# Side-chain swaps in a minibinder against a cyclic nucleotide-binding domain-containing protein

The site considered here asks a binder to cover exposed hydrophobic side chains on a helix while accommodating the charges and backbone polar groups around them, which are costly to strip of water. It belongs to a cyclic nucleotide-binding domain-containing protein from Sphingobacteriaceae, and the binder is a 67-residue miniprotein. All structures and binding effects are computed rather than measured.

Target sequence: MELVAAIQQIYALPTDELDRLVRITERIQLEKNNILIDKDKTAKYIYFLTEGICRIYYPKEQKEAVLDFCFPGDSILSLNSYIHGTPGYEIVDTLENCVLYRIPVSKLQRLYNQSLPIANWGRKLAELETLKIEQRLMQTLFKTAAERYGDLLTKEANVVQRIKLGYIASYLGVTQVTLSRIRAEIK

Starting binder sequence: SVTVTLEVVYDAEKGDSVTRMTTDGGDGEISPATLRILRILAPAVLDFRQRAKEKGEDSKKIFTATQ

Predicted starting complex, target first:
Amino acid sequence: MELVAAIQQIYALPTDELDRLVRITERIQLEKNNILIDKDKTAKYIYFLTEGICRIYYPKEQKEAVLDFCFPGDSILSLNSYIHGTPGYEIVDTLENCVLYRIPVSKLQRLYNQSLPIANWGRKLAELETLKIEQRLMQTLFKTAAERYGDLLTKEANVVQRIKLGYIASYLGVTQVTLSRIRAEIK
Amino acid sequence: SVTVTLEVVYDAEKGDSVTRMTTDGGDGEISPATLRILRILAPAVLDFRQRAKEKGEDSKKIFTATQ
Repeated sequence: MELVAAIQQIYALPTDELDRLVRITERIQLEKNNILIDKDKTAKYIYFLTEGICRIYYPKEQKEAVLDFCFPGDSILSLNSYIHGTPGYEIVDTLENCVLYRIPVSKLQRLYNQSLPIANWGRKLAELETLKIEQRLMQTLFKTAAERYGDLLTKEANVVQRIKLGYIASYLGVTQVTLSRIRAEIK
Repeated sequence: SVTVTLEVVYDAEKGDSVTRMTTDGGDGEISPATLRILRILAPAVLDFRQRAKEKGEDSKKIFTATQ
């Protein structure tokens, strides 16, 4: 996945405006098992994942609850940090070596004030994040674990080779025994 | 006003649950009011499903809220 493709998926920018956004964007690499966004800390960047897989989870009393996974092409941000400048509730970490592109929120906000096309890009980004949250809510409430596992396979056919079964089971809200049954039925 | 009812049935043999939604409007389209109610009910639904999974027993619970 290329950075320009990830940006243009959100809102098509004219070349001059695209260049302004790319100029404030930094490529980073993170090894497996690194925290990208930590709870109780303000996230100063938004990210686009171009290689690797990330996990989004919420710490519970005794266990980590996996909320979602991020794949190449996905945007990654803390909405509390992006909107309010305050810490969020979720943790994002890397499940393998990742390549990401990050944009400082402060610099992005200055571009929003200076450029109508980039402000429209920011509006569309927020709209797509809202839709992603709505879809996650609907899937969590109404889809079966088997349906959600099937959806996960459509995003990444090799998901069981790349993500620990325990994380997949947590994401689906089932035991690993139930996950084994689901996997056998979908073959 | 909108009233949303969620019937959540946990099947211990499958280790999974099914949720059915009913609104007083009786349609398939999700309104902003319906979504707000779902966000209110979601924590209780998820808590019920987790506790049902921990007990390992067939169970059912109905959640209702009005905007």

In the starting model, the binder's first helix, first two strands and loops meet the target mainly between its Glu134 and Ala145, with further contacts at target Val174 and Arg181. Every swap is made in the binder, and each variant is built from and compared with the working design, the best one so far.

(1) The swap p.Leu46Arg replaces a first-helix leucine that rests against target Thr140. The predicted interface is far worse than that of the working design, and leucine stays. No reliable bound arrangement emerges, possibly because a long, charged side chain fits poorly where leucine meets the target helix.

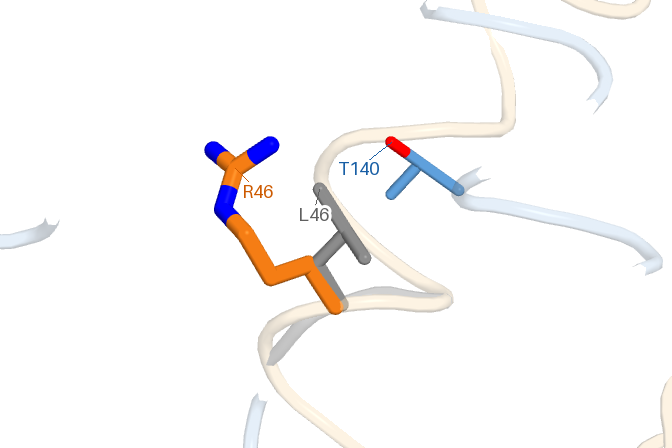
The p.Leu46Arg swap laid onto the earlier design's pose, with the old side chain in gray, the new one in orange and target Thr140 in blue. In every panel, a dashed line is a polar contact in that particular model; the text counts only contacts that most of the models share.

(2) In the second strand, p.Thr19Ser alters a residue that hydrogen-bonds to the backbone of target Leu141 and lies against target Phe142. With serine in place, the target is predicted to be engaged less well, so threonine is kept. Serine makes both contacts, which suggests that threonine's extra methyl group adds packing or that its β-branching steadies the strand.

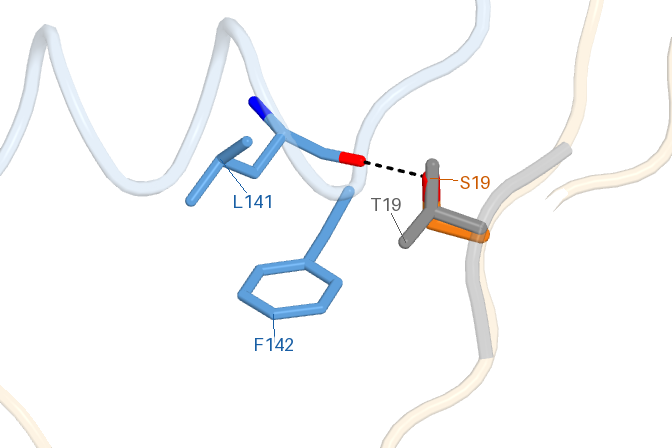
The p.Thr19Ser swap beside target Leu141 and Phe142.

(3) The loop swap p.Lys14Pro changes a residue whose backbone hydrogen-bonds to target Arg181. Our model estimates that it boosts binding, and this variant becomes the working design. Proline keeps that bond, adds a backbone bond to target Thr178 and leans on target Arg181, which also gains a salt bridge with binder Glu13. The ring may hold the loop in a shape that suits these contacts.

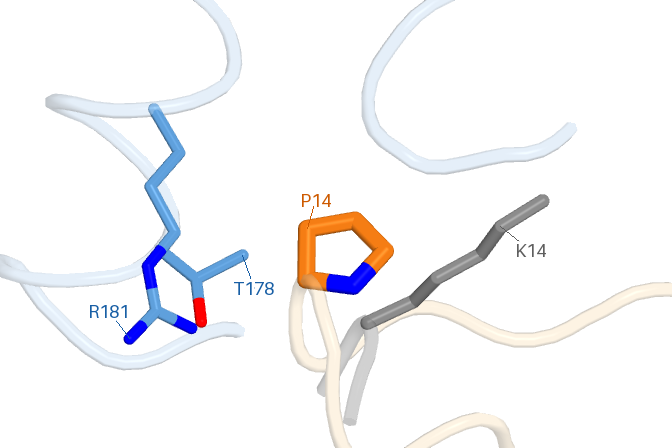
The p.Lys14Pro swap beside target Thr178 and Arg181.

(4) This variant combines p.Pro14Ser, p.Asp16Asn and p.Leu46Thr. Pro14 contacts target Thr178 and Arg181, and Leu46 meets target Thr140. Asp16, in the second strand, lies against target Thr144 and Ala145 and hydrogen-bonds to the target backbone at Ala145 and Ala146. Predicted affinity declines steeply, and none of the swaps is kept. The binder cannot be placed with confidence. Asparagine may accept backbone hydrogen bonds less well than aspartate, but the added loop flexibility and smaller helix residue could also contribute.

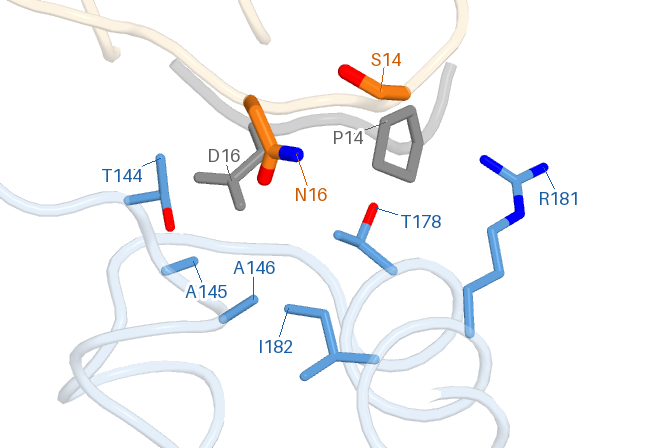
The p.Asp16Asn and p.Pro14Ser swaps with target Thr144, Ala145, Ala146, Thr178 and Arg181.

(5) The first helix receives p.Leu35Asp, p.Arg39Phe and p.Leu46Ile. Leu35 grazes target Glu134 and Met138, Arg39 forms a salt bridge with target Glu134, and Leu46 meets target Thr140. The modelled interface is likely much poorer than that of the working design, which stands. Asp35 now sits near target Glu134, Phe39 rests on target Leu137, and Ile46 preserves the threonine contact. Trading an attractive charge pair for a repulsive one is a plausible cause, although no swap is isolated.

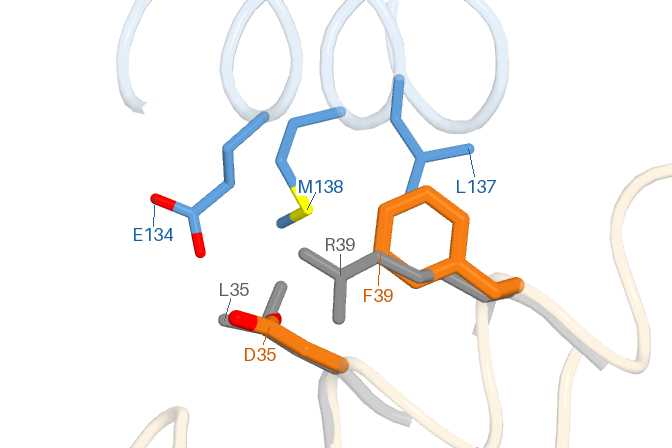
The p.Leu35Asp and p.Arg39Phe swaps with target Glu134, Leu137 and Met138.

(6) Here p.Leu6Val, p.Val18Ile and p.Arg49His come together. On the strands, Leu6 contacts target Phe142 and Val18 brushes target Thr144; on the helix, Arg49 hydrogen-bonds to the target backbone at Thr140 and Leu141. The target is predicted to be engaged far less well, and the variant is dropped. No dependable complex is obtained. Valine and histidine are shorter than the residues they replace and may fail to reach their partners.

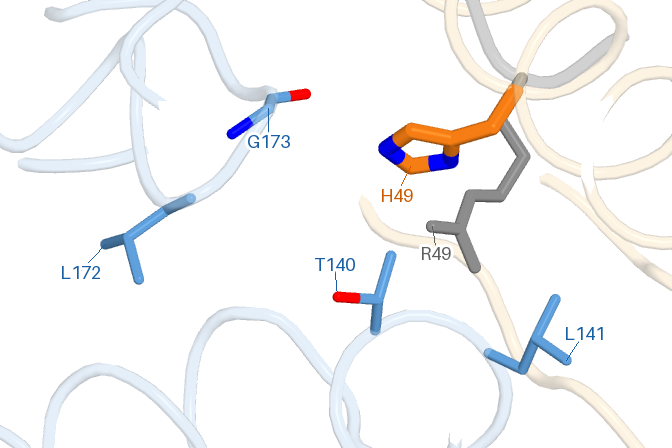
The p.Arg49His swap laid onto the earlier design's pose, with target Thr140, Leu141, Leu172 and Gly173.

(7) This variant carries p.Pro14Gln, p.Leu38Ile and p.Ala42Val. Pro14 contacts target Thr178 and Arg181, while on the helix Leu38 covers target Met138, Leu141 and Phe142, and Ala42 abuts target Leu141. Our model estimates greatly diminished binding, so the working design is unchanged. The binder's position becomes uncertain. β-branched side chains may fit this closely packed helix face poorly, though their effect cannot be separated from the loop change.

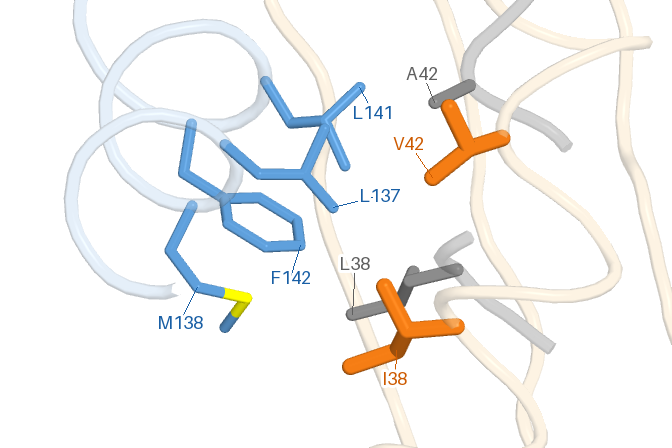
The p.Leu38Ile and p.Ala42Val swaps with target Leu137, Met138, Leu141 and Phe142.

(8) The swaps are p.Asp16Glu, p.Met21Glu and p.Val45Ile. Asp16 bonds to the target backbone at Ala145 and Ala146, Met21 on the same strand touches target Phe142, and helix residue Val45 touches target Leu141. Expected affinity falls sharply, and all are discarded. There is no trustworthy bound model to inspect. A charge beside the target's phenyl ring, an overextended carboxylate at position 16 or extra bulk at position 45 could each be responsible.

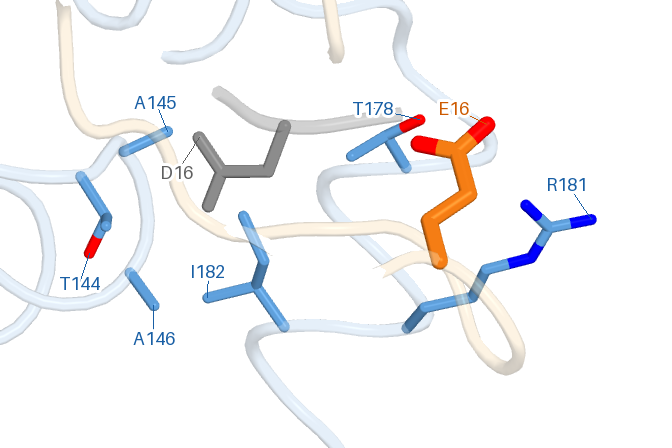
The p.Asp16Glu swap laid onto the earlier design's pose, with target Thr144, Ala145, Ala146, Thr178 and Arg181.

(9) In the second strand, p.Ser17Ile replaces a residue in only glancing contact with target Thr144. The computed interface is far worse than that of the working design, and serine stays. No convincing binding mode remains, a loss that serine's slight contact does not explain.

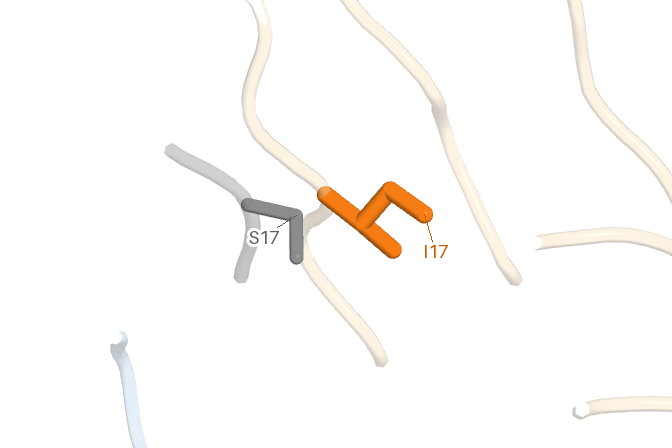
The p.Ser17Ile swap, with no target residue near enough to be drawn.

(10) The swap p.Val18Ile now appears alone, at a second-strand position that brushes target Thr144. The target is predicted to be engaged about as well as by the working design, which keeps valine. Isoleucine makes the same marginal contact. This tolerance points to the swaps at positions 6 and 49, singly or together, as the likelier cause of the decline in variant 6.

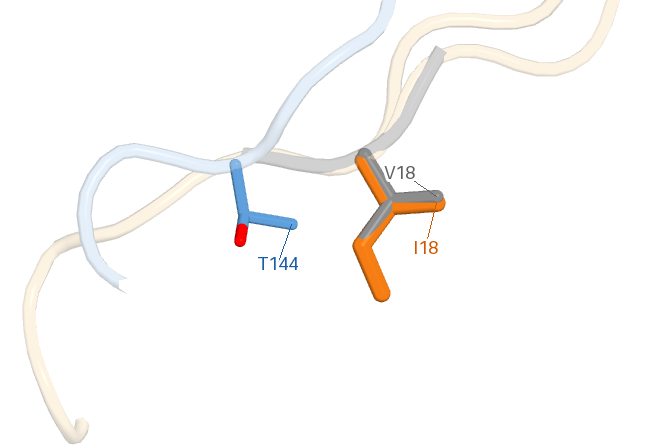
The p.Val18Ile swap beside target Thr144.

(11) This variant joins p.Ile30Leu, p.Ala42Gly and p.Arg49Ser. Loop residue Ile30 rests on target Met138, Ala42 abuts target Leu141, and Arg49 bonds to the target backbone at Thr140 and Leu141. Our model estimates much weaker binding, and nothing is carried forward. The complex has no well-defined geometry. Serine probably cannot span arginine's distance, and glycine may loosen the helix, but the individual contributions are unknown.

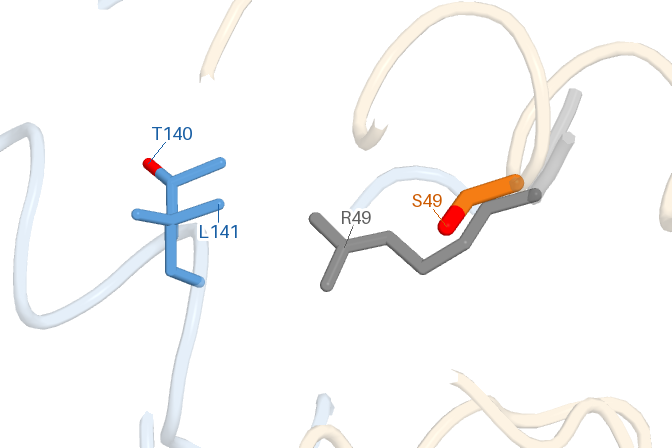
The p.Arg49Ser swap beside target Thr140 and Leu141.

(12) At the start of the second strand, p.Gly15Arg replaces a glycine that lightly touches target Val174 and Thr178. Predicted affinity drops far below that of the working design, so glycine is retained. The binder finds no reliable placement. There may be no room for a large side chain, or the backbone may need a conformation that glycine adopts most easily.

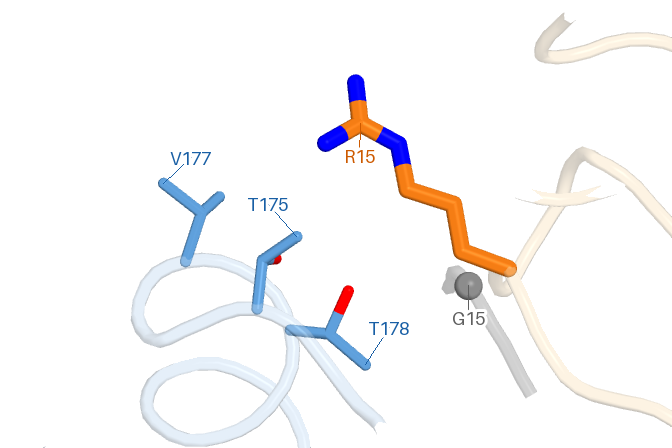
The p.Gly15Arg swap with target Thr175, Val177 and Thr178.

(13) In the first helix, p.Lys53Gln alters a residue lying against target Val174 and Thr175. The modelled interface is likely better than that of the working design, and the swap is adopted. Glutamine keeps both contacts and adds a hydrogen bond to the backbone of target Thr175. Its neutral amide, able to donate and accept hydrogen bonds, appears to suit this loop better than lysine's charged tip.

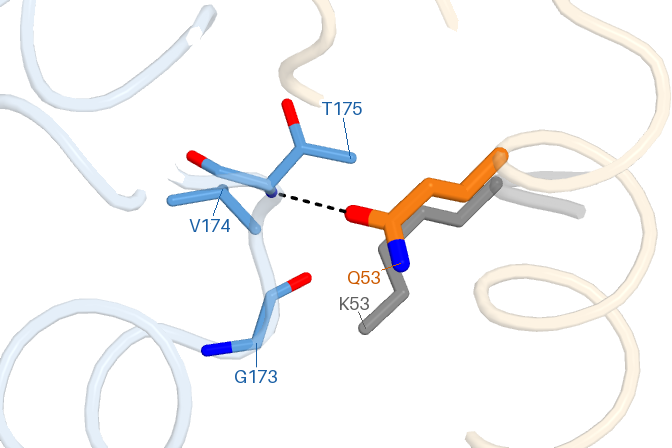
The p.Lys53Gln swap with target Gly173, Val174 and Thr175.

(14) The swaps p.Pro14Asn, p.Leu35Phe and p.Ala42Val are combined. Pro14 contacts target Thr178 and Arg181, Leu35 meets target Glu134, and Ala42 abuts target Leu141. The target is predicted to be engaged much more poorly, and the variant is set aside. Phe35 spreads over target Glu134, Leu137 and Met138, and Val42 touches target Leu137 and Leu141. However, Asn14 lacks the bond to target Thr178, binder Glu13 loses its salt bridge, and binder Arg49 no longer rests on target Leu141. The added bulk may shift the binder at the expense of other contacts, although the loop swap could also be responsible.

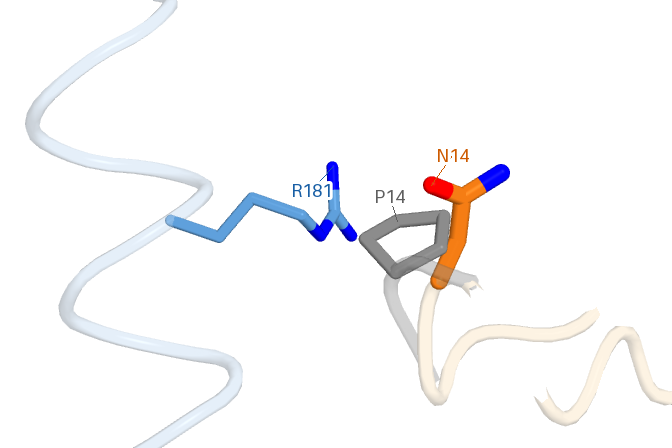
The p.Pro14Asn swap beside target Arg181.

(15) This variant introduces p.Leu6His, p.Glu13Tyr and p.Leu38Phe. Leu6 contacts target Phe142, loop residue Glu13 pairs with target Arg181, and Leu38 covers target Met138, Leu141 and Phe142. Our model estimates a large loss of binding, and the working design stands. No credible bound structure results. The new rings at positions 6 and 38 may crowd target Phe142, while tyrosine removes the charge needed for the salt bridge.

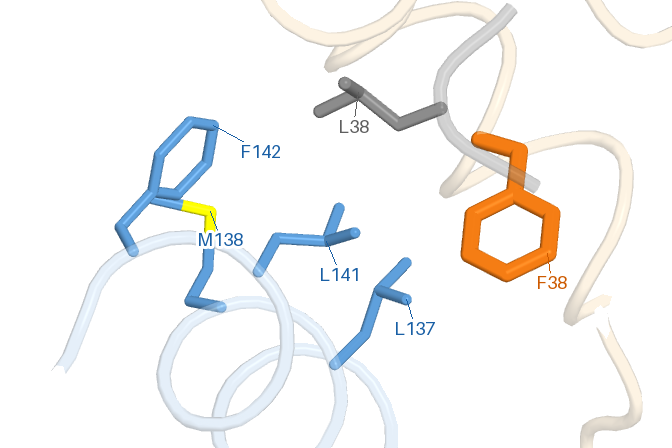
The p.Leu38Phe swap with target Leu137, Met138, Leu141 and Phe142.

(16) The swap p.Gln50Glu changes a first-helix residue with no persistent target contact. Predicted affinity shows essentially no departure from the working design, so glutamine stays. Glutamate forms salt bridges with target Lys60 and Lys63 but also approaches target Glu61. That repulsion, together with the cost of desolvating the charges, may cancel the attraction.

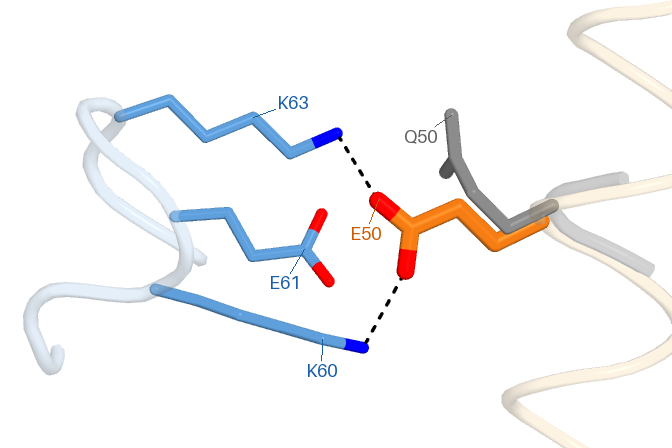
The p.Gln50Glu swap with target Lys60, Glu61 and Lys63.

(17) Here the swaps are p.Ala12Asp, p.Leu35Ile and p.Leu38Gln. Loop residue Ala12 grazes target Arg181, Leu35 meets target Glu134, and Leu38 covers target Met138, Leu141 and Phe142. The predicted interface is far poorer than that of the working design, and the variant is dropped. Its binding geometry is unresolved. Burying a polar amide against the hydrophobic patch is a plausible cost, though the other swaps may share the blame.

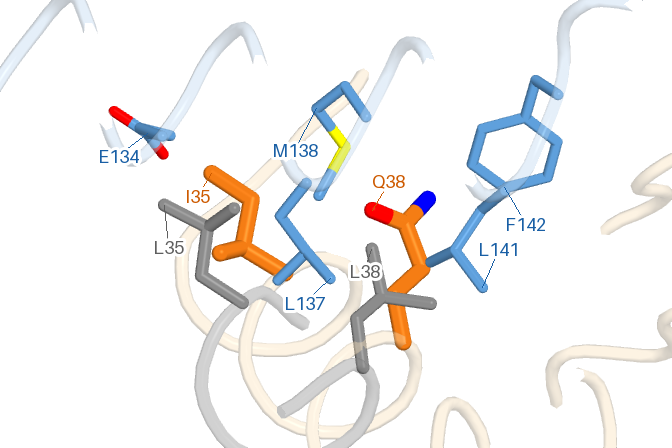
The p.Leu38Gln and p.Leu35Ile swaps with target Glu134, Leu137, Met138, Leu141 and Phe142.

(18) This variant combines p.Pro14Lys, p.Thr34Val and p.Gln50Glu. Pro14 contacts target Thr178 and Arg181, whereas helix residues Thr34 and Gln50 have no lasting target contact. The target is predicted to be engaged better, and all three swaps are adopted. Glu50 bridges target Lys60 and Lys63, now without the close approach to target Glu61, and Val34 stays out of steady contact. Lys14 keeps only the backbone bond to target Arg181, binder Glu13 loses its salt bridge, and binder Leu46 regains contact with target Thr140. Since p.Gln50Glu alone is neutral and proline is preferred to lysine in variant 3, the gain may come from Val34 or from the combination; the contacts do not settle which.

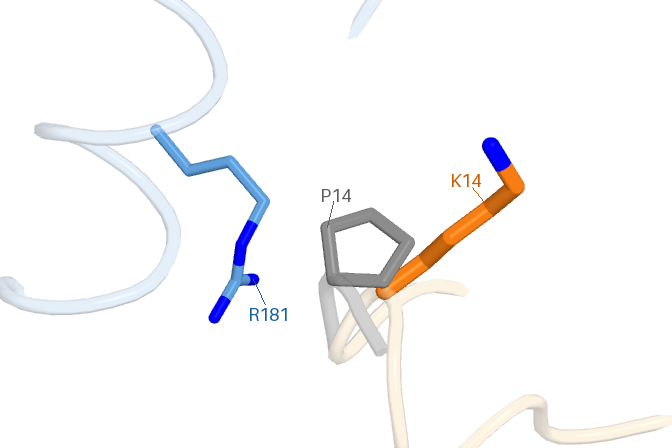
The p.Pro14Lys swap beside target Arg181.

Variant 18 is the best design overall. It differs from the start by p.Thr34Val, p.Gln50Glu and p.Lys53Gln, and is predicted to bind far better, with a confidently modelled interface.

Final binder sequence: SVTVTLEVVYDAEKGDSVTRMTTDGGDGEISPAVLRILRILAPAVLDFRERAQEKGEDSKKIFTATQ

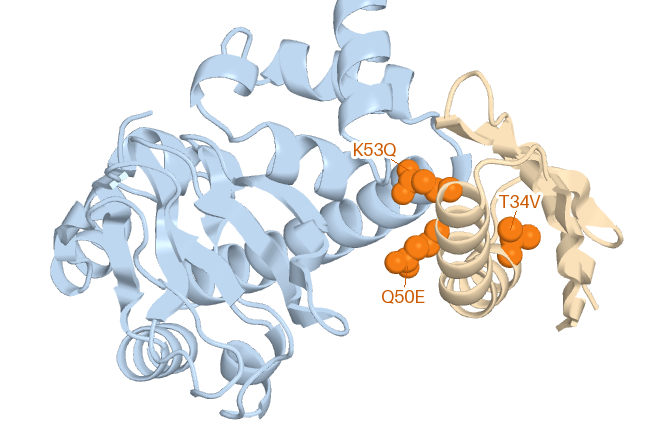
The whole final complex, with the target in pale blue, the binder in pale orange and side chains that differ from the start as orange spheres.

The predictions favor a closely fitted nonpolar surface over target Met138, Leu141 and Phe142, supplied by binder Leu6, Met21, Ile30, Leu38, Ala42 and Val45 and flanked by Leu35 and Leu46. Around it, they favor side chains that hydrogen-bond to the target backbone: Asp16 to target Ala145 and Ala146, Thr19 to target Leu141, Arg49 to target Thr140 and Leu141, and Gln53 to target Thr175. The binder loop reaches target Arg181 through its backbone with either lysine or proline at position 14. Binder Glu50 pairs with target Lys60 and Lys63, although it brings no predicted gain alone.

Single swaps argue against arginine at binder positions 15 and 46, isoleucine at 17 and serine at 19, while position 18 tolerates isoleucine. With less certainty, because the swaps come in groups, the predictions also disfavor polar or bulkier residues over the hydrophobic patch, shorter replacements for binder Arg49, changes to binder Asp16 and negative charge beside target Glu134.